User: Here is the target, a polymer-forming cytoskeletal protein from Shewanella, or possibly one domain of it: MFKRNKSTSELTYIAKSTCISGDTEFAGDALIGGQLKGQVISQGQITIEHEGTIQGQAQCYEMRIAGHFIGQLSCEKVIIMSTGTLEGEVASNQMEIHEGGQFIGMRIKETVNLLEGTQLFDDEKLKKLQELSAA

Here is the starting design, a 72-residue minibinder: SFNFYEALEHFSPAEQARMREMFRLIMQLMVQPIRALRRHSSRRVRRRARRIRRWLQRVYRRLMRAARRAAQ

In silico complex, binder last:
Amino acid sequence: MFKRNKSTSELTYIAKSTCISGDTEFAGDALIGGQLKGQVISQGQITIEHEGTIQGQAQCYEMRIAGHFIGQLSCEKVIIMSTGTLEGEVASNQMEIHEGGQFIGMRIKETVNLLEGTQLFDDEKLKKLQELSAA
Amino acid sequence: SFNFYEALEHFSPAEQARMREMFRLIMQLMVQPIRALRRHSSRRVRRRARRIRRWLQRVYRRLMRAARRAAQ
């Protein structure tokens, strides 16, 4: 049974009549009953309720989708619930699709190799991306 | 709707390879700053994580904008 996560004690709720456009950042977990358009960032879990929609780019630890996500998603785990639809591109280590859930798009499995010791970031990949983006 | 991989068909083979690799790297790298922030890391590490995340977002927006313009 899920209860409030001790490591993320904050929970933000966006009601179904709410529409927000722009960049939204949640300090912790969020329940999305309304519509968010643009870039959405959380350090925690985002749940899109069955009437909720996110359209744009999202970044979080875990995404649970009972409503609609349209765009690009980066997360550790994504769960598409029985009423949920994800349309777009996903980078995640884990993906679950419950019976009835829909995924329309492409997924890149992110193999989890977190840096250990004093190095927390993959400097070789960061450097490679910098070189490609400069060309 | 917009599809990044279909949009790449409008670019030269060399540009397609570069843009595809950029997309792969961005998707693979986005997880690292989130995990660093979730591990109760030091203030210095959290600041670097936020910088990397902002930079990745900028590179991603430019990549997608280029692809969307070509698909129009």

Where does it sit?

Advisor: Its second and third helices lie against target Phe121 and the nearby helix carrying Leu126, Leu129 and Leu132. Binder Phe23 and Met27 reach target Glu89, Ala91 and Ile108. All structures and effects here come from computation, not from experiment.

User: Any predicted binding penalty from I34K with L37N?

Advisor: None, and no bonus either, so the start remains the working design. Neither second-helix position holds a steady contact before or after. The binder shifts, and its Arg53 and Leu56 meet target Phe121 as its Ala36 leaves, perhaps an even trade.

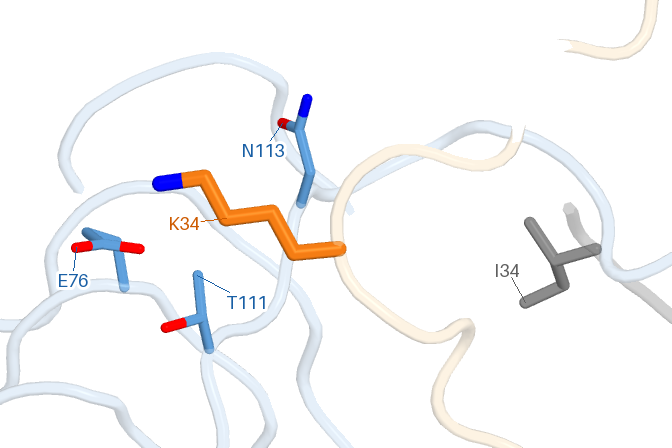
I34K near target Glu76, Thr111 and Asn113, with the old side chain overlaid in gray, the new one orange and target residues blue. In every panel, a dashed line is a polar contact in that particular model; only those that persist from model to model count as bonds in the text.

User: True or false: the F4L, L25P, Q32Y, R53K mutant is predicted to bind less tightly than the working design.

Advisor: True, and it cannot be placed reliably. Binder Leu25 normally rests against target Lys125, Lys128 and Leu129. Proline there probably distorts the second helix, although the other mutations may contribute.

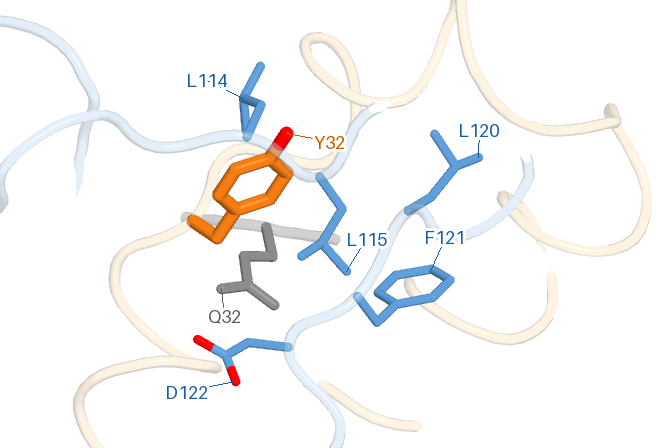
Q32Y, overlaid on the earlier pose, near target Leu120, Phe121 and Asp122.

User: True or false: Y5F, R18K, R35K and L56A together would outperform the working design.

Advisor: False, they are predicted to underperform. Binder Lys35 gains a salt bridge to target Glu25, and binder Phe5 meets target Gly105 and Met106. But the pose shifts, and binder positions 18 and 32 lose hydrogen bonds to the backbone of target Leu132 and Asp122, which may outweigh the gains.

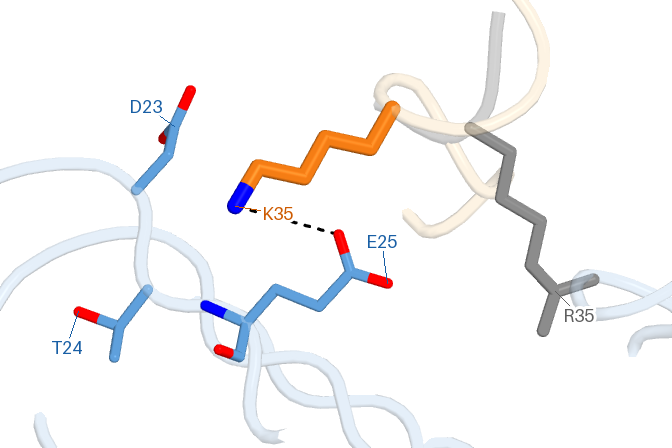
R35K near target Asp23, Thr24 and Glu25.

User: What happens to binding with R18M, L29V, Q32Y and R38H?

Advisor: Predicted binding drops sharply, and no dependable pose emerges. Methionine cannot reproduce binder Arg18's hydrogen bond to the backbone of target Leu132, and valine has less reach than binder Leu29 toward target Lys125, Leu126 and Leu129. Either could matter.

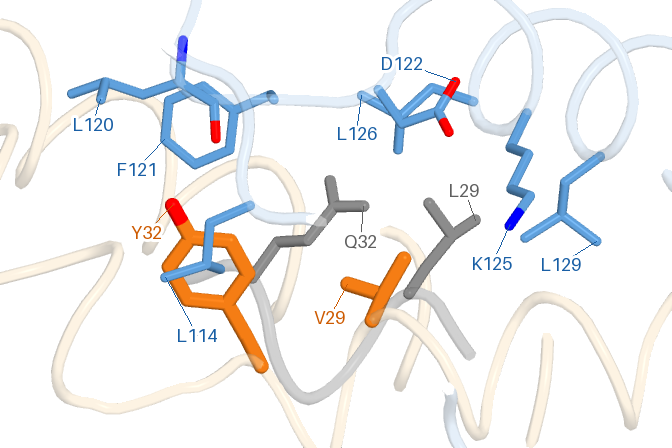
Q32Y and L29V, overlaid on the earlier pose, near target Phe121, Asp122 and Leu126.

User: I only have budget for mutants expected to improve binding. Does E21W, R48M, L56M, R68H qualify?

Advisor: It doesn't; computed binding falls steeply. In the working design, Arg48 lies against target Phe121 and pairs with target Asp123. Uncharged methionine cannot keep that salt bridge, a plausible cost, but the mutant's placement is too uncertain to tell.

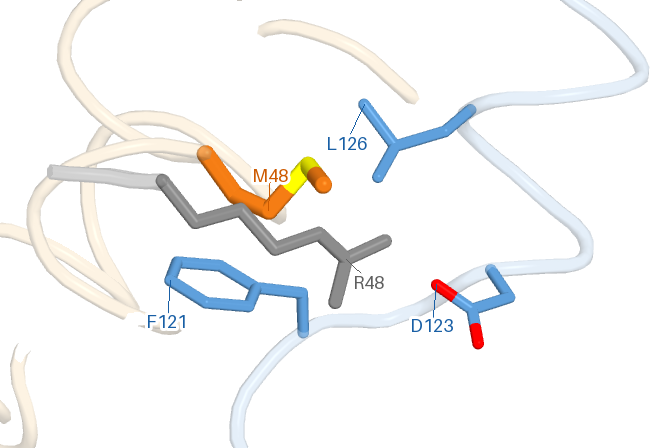
R48M, overlaid on the earlier pose, near target Phe121, Asp123 and Leu126.

User: I need a binder at least as good as the working design. Does R18S with M27Y clear that bar?

Advisor: No, it is predicted to fall short, with no clear pose. Serine may be too short to replace binder Arg18 against target Leu132, and a rigid ring may fit poorly where binder Met27 meets target Ala91 and Ile108.

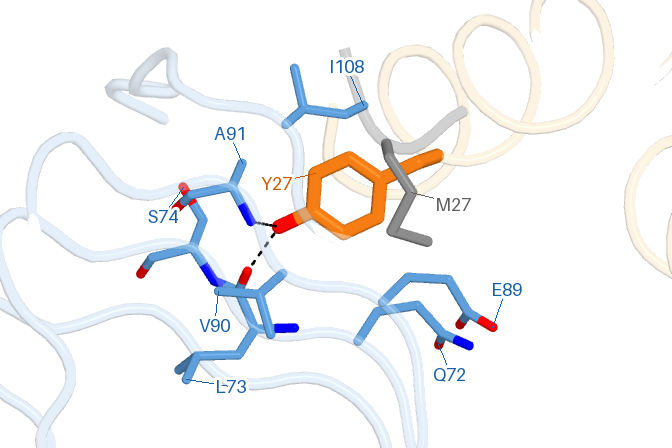
M27Y near target Glu89, Ala91 and Ile108.

User: Any predicted penalty from F4Y, L29D, R38N and R53L?

Advisor: Yes, a penalty, and the pose is unresolved. Of these binder residues, only Leu29 starts with steady target contacts. Putting a charge there, beside target Leu126 and Leu129, is the likeliest problem.

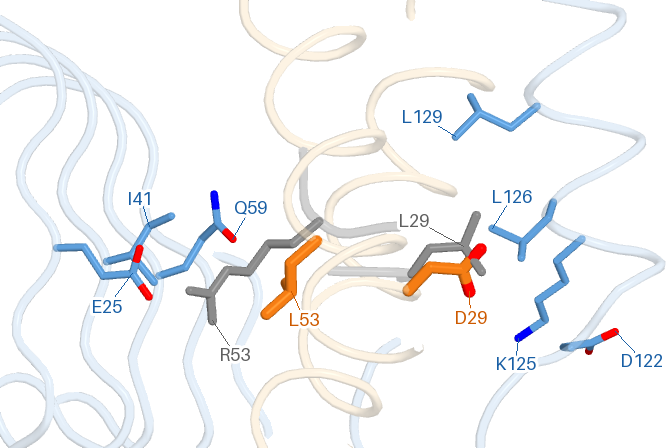
L29D and R53L with target Glu25, Ile41, Leu126 and Leu129.

User: True or false: L29H with I52A is expected to bind less tightly.

Advisor: True, modelled binding weakens. Binder Leu29 and Ile52 approach target Leu126 from different helices, and Ile52 also touches target Phe121. A polar ring and a small alanine probably cover this greasy patch poorly, though there is no trustworthy pose to check.

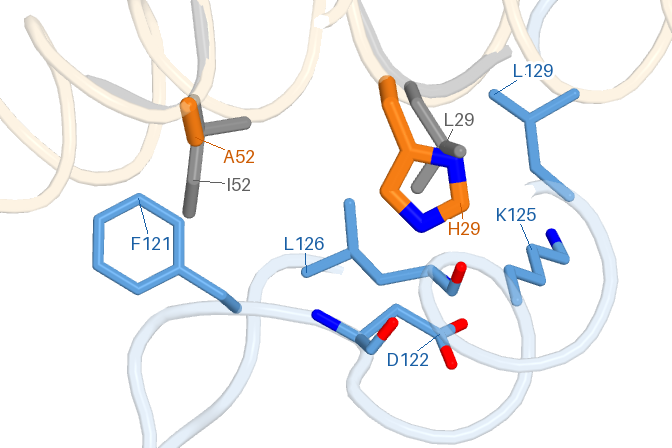
L29H and I52A, overlaid on the earlier pose, near target Phe121, Leu126 and Leu129.

User: True or false: Y5R with W55Y would outperform the working design.

Advisor: True, by a large predicted margin, and it becomes the working design. On the third helix, Tyr55 keeps tryptophan's contacts with target Leu129 and Gln130 but releases Leu126. On the first, Tyr5 only grazes target Ile108, and its replacement has no steady partner. Binder Phe23 and Met27 now reach target Gln72, and Met27's backbone hydrogen-bonds to target Ser74. Better seating on the target's strands may explain the gain, but neither mutation is tested alone.

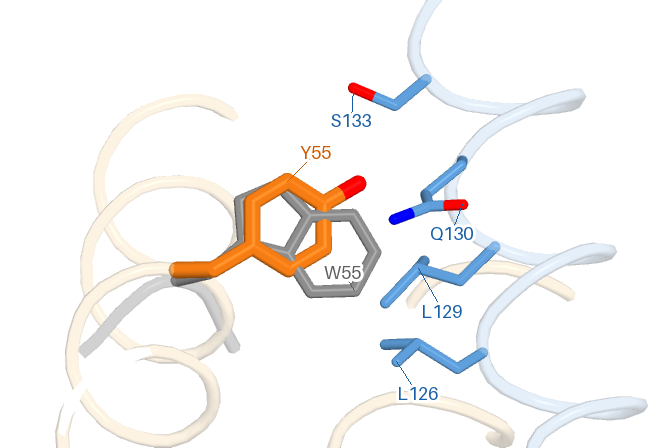
W55Y near target Leu126, Leu129, Gln130 and Ser133.

User: What happens to binding if I add F23L and Q57N?

Advisor: It is predicted to decrease. Binder position 23 keeps target Glu89 but trades Gln72 and Ile108 for Met106, while binder position 57 leaves target Gln39 to hydrogen-bond with target Gln57. The pose shifts and the bond to target Ser74 disappears, suggesting that the phenylalanine ring helps seat the binder.

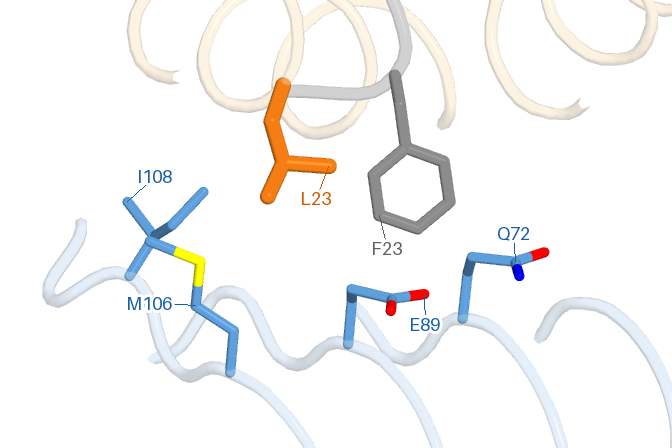
F23L near target Gln72, Glu89, Met106 and Ile108.

User: Does Q32L with Y60Q qualify for my improvements-only budget?

Advisor: It doesn't; predicted binding goes far down. Binder Leu32 still touches target Phe121 and Asp122 but lacks glutamine's hydrogen bond to the latter's backbone. Binder Gln60 keeps tyrosine's bond to target Gln72, adds one to target Glu89 and leaves target Gln57. The accompanying shift along the strands may matter more than either side chain.

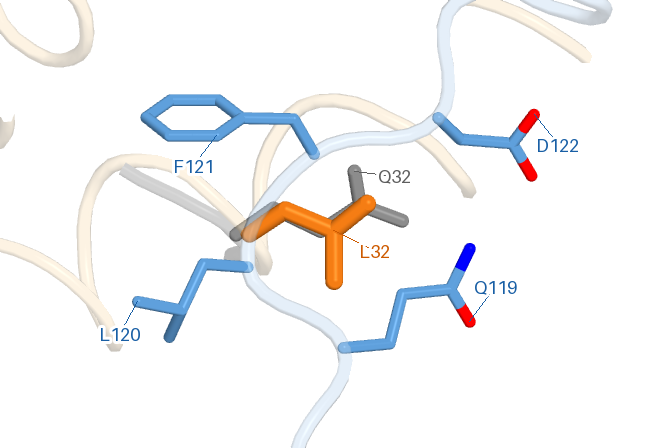
Q32L near target Leu120, Phe121 and Asp122.

User: Does I26F with R35D at least match the working design?

Advisor: No, it falls far short in the predictions. Binder position 26 moves from target Leu129 to Gln72 as the pose shifts. Binder Arg35 forms salt bridges with target Glu76 and Glu110, whereas aspartate only touches target Leu114. Reversing the charge beside those acids plausibly hurts.

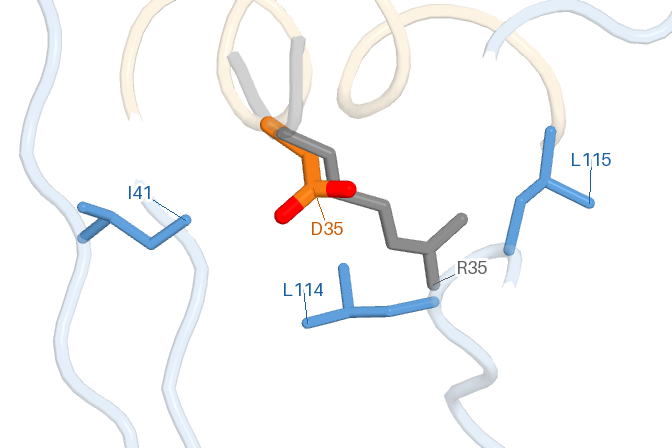
R35D near target Ile41, Leu114 and Leu115.

User: Any penalty from M30Q with V45I?

Advisor: Yes, a large predicted one. Binder position 30 keeps target Gln59 but loses Ser74, while position 45 adds target Leu120 to Phe121. Contacts with target Ile108, Ile41 and Gln39 vanish elsewhere. The local changes hardly explain so large a drop.

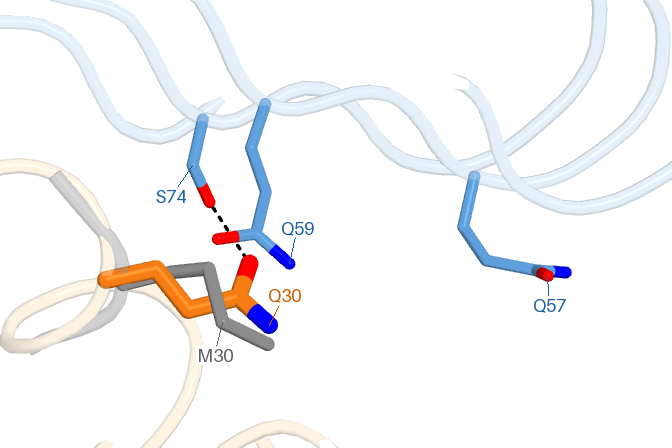
M30Q near target Gln57, Gln59 and Ser74.

User: True or false: E6A with Y60H is modelled to bind less tightly.

Advisor: True, computed binding is much weaker. Binder position 6 has no steady contact either way. Binder His60 stays against target Gln57 but loses tyrosine's packing and hydrogen bond with target Gln72. Binder Met27 also slips off target Glu89, Val90 and Ile108, which may be the greater cost.

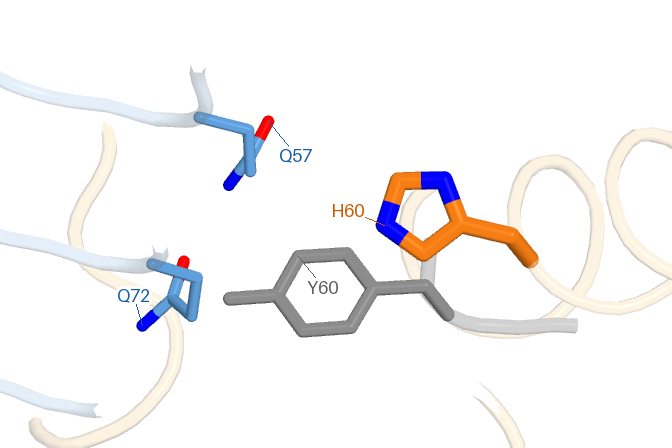
Y60H near target Gln57 and Gln72.

User: True or false: L29I, V31F, I34V and R53K would beat the working design.

Advisor: False, they are expected to do worse. Binder Ile29 keeps leucine's contacts, but position 31 moves from target Cys75 and Glu76 toward Gln57 and Gln59, and position 34 from target Gln43, Cys60 and Tyr61 to Gln39 and Ile41. Binder Lys53 lacks arginine's salt bridge to target Glu25. The bulky phenylalanine may be displacing the helix.

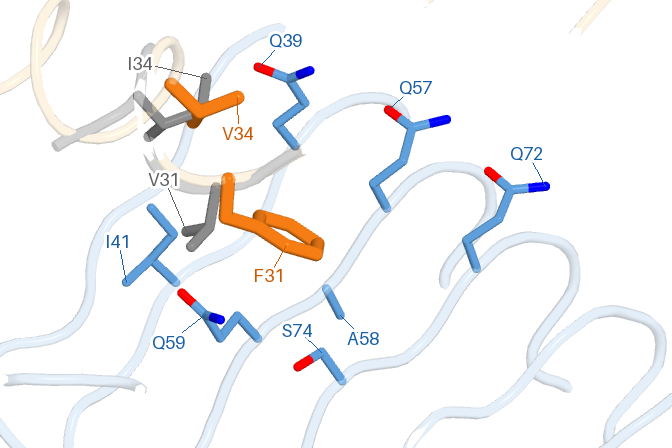
V31F and I34V near target Gln39, Ile41, Gln59 and Ser74.

User: Suppose I introduce L25F, A36V, Y55G and V59M. What happens to binding?

Advisor: Modelled binding decreases greatly, leaving no credible pose. Glycine removes the ring that binder Tyr55 lays against target Leu129 and Gln130, and may loosen the helix. The other mutations add bulk near target Leu129 and Phe121, so crowding is also possible.

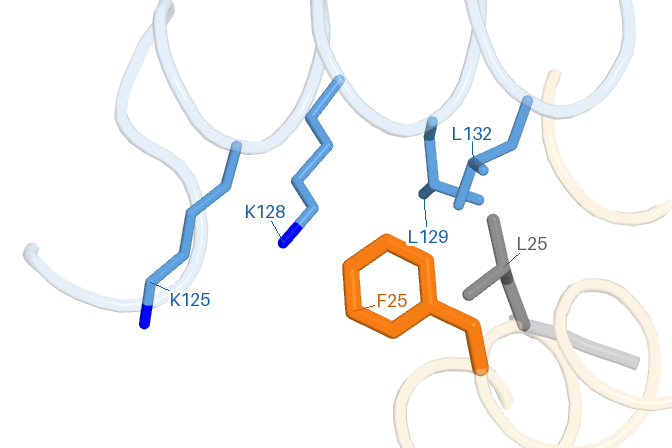
L25F near target Lys125, Lys128, Leu129 and Leu132.

User: Does M30Q, Q32L, Q57N, Y60Q earn a place in my budget?

Advisor: It does; predicted binding goes up, making this the working design. Binder Gln30 stays against target Gln59 and now hydrogen-bonds to target Ser74. Binder Leu32 retains packing with target Phe121 and Asp122, binder Asn57 with target Gln39, and binder Gln60 with target Gln57. Hydrogen bonds to target Asp122, Gln72 and Gln39 are lost, as is the salt bridge to Glu110, so the contacts explain the gain only partly. Each mutation also appears in an earlier losing mutant, which suggests that its effect depends on its companions.

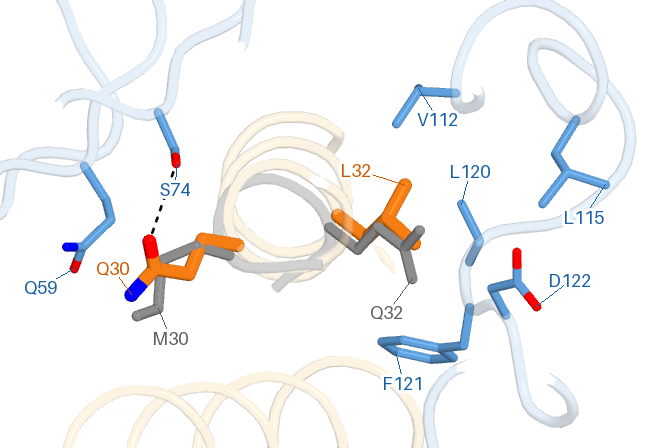
Q32L and M30Q with target Gln59, Ser74, Phe121 and Asp122.

User: Is adding V45I and Y55R at least as good as the working design?

Advisor: No, it is predicted to be far worse. Binder Ile45 still touches target Phe121, but binder Arg55 loses tyrosine's packing with target Leu129 and Gln130 and its hydrogen bond to Ser133, and the pose shifts. Losing the ring is a plausible cause, though both mutants carrying V45I fare badly.

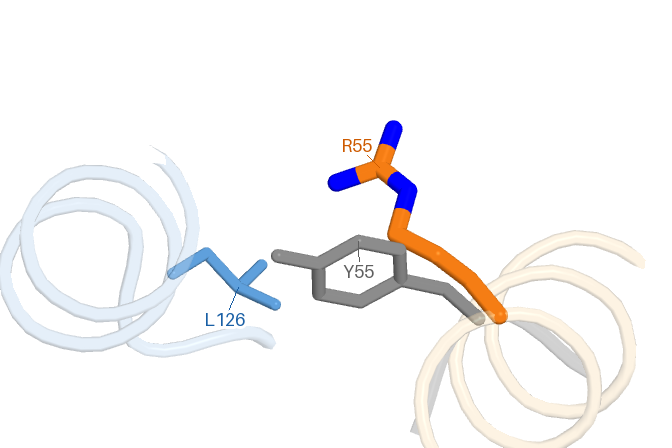
Y55R near target Leu126.

User: Any penalty from R5L, M27L, R38M and L56M?

Advisor: Yes, a heavy predicted penalty, with a different pose. In the working design, Arg5 pairs with target Glu89, and binder Arg38 touches target Tyr61 and bonds to the backbone of target Gln43. Their nonpolar replacements hold no steady contacts. Binder Leu27 meets only target Met106, abandoning methionine's broad patch, while position 56 stays marginal. Any of those losses could contribute.

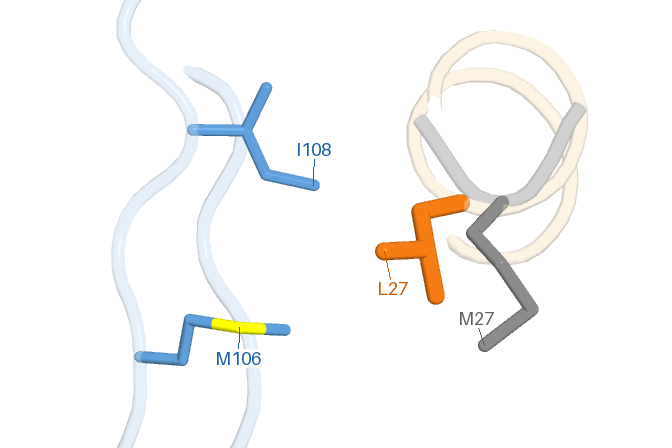
M27L near target Met106 and Ile108.

User: Which design is best overall?

Advisor: The one carrying Y5R, M30Q, Q32L, W55Y, Q57N and Y60Q, which has a confidently modelled interface and is predicted to bind far better than the start.

Its sequence is: SFNFREALEHFSPAEQARMREMFRLIMQLQVLPIRALRRHSSRRVRRRARRIRRYLNRVQRRLMRAARRAAQ

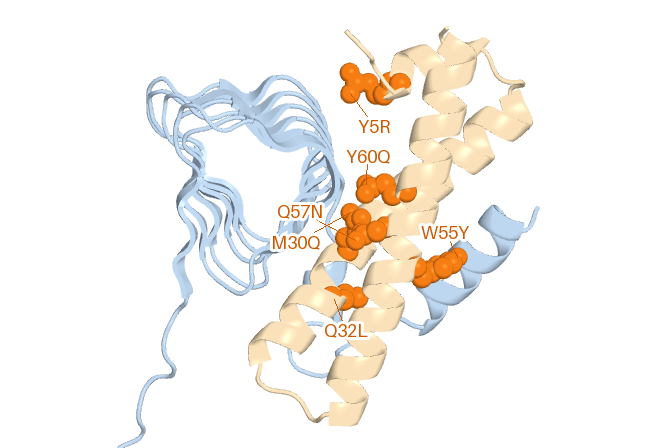
The whole final complex, with the target pale blue, the binder pale orange and side chains that differ from the start as orange spheres.

User: What does this target want from a binder?

Advisor: The predictions favor covering two surfaces at once. The first is the hydrophobic stretch from target Phe121 to Leu132. It suits nonpolar binder residues such as Met22, Leu25, Ile26, Leu29 and Ile52, along with Tyr55. At its edges, binder Arg18 bonds to the target backbone and binder Arg48 pairs with target Asp123.

The second is the target's more polar strands and adjoining loops. There the favored binder has aromatic Phe23, flexible Met27, compact Val31 and Ile34, and Arg38 for a bond to the target backbone. Its arginines at 5, 35, 53 and 61 face target Glu89, Glu76, Glu25 and Asp23. Binder Gln30, Leu32, Asn57 and Gln60 are supported only as a set.

The predictions discourage proline or glycine in the contacting helices, polar residues at binder position 29, an acid at 35, and changes that pull binder Phe23 and Met27 off their patch. Since every mutant carries several mutations, these preferences are inferences, and combinations are best judged whole.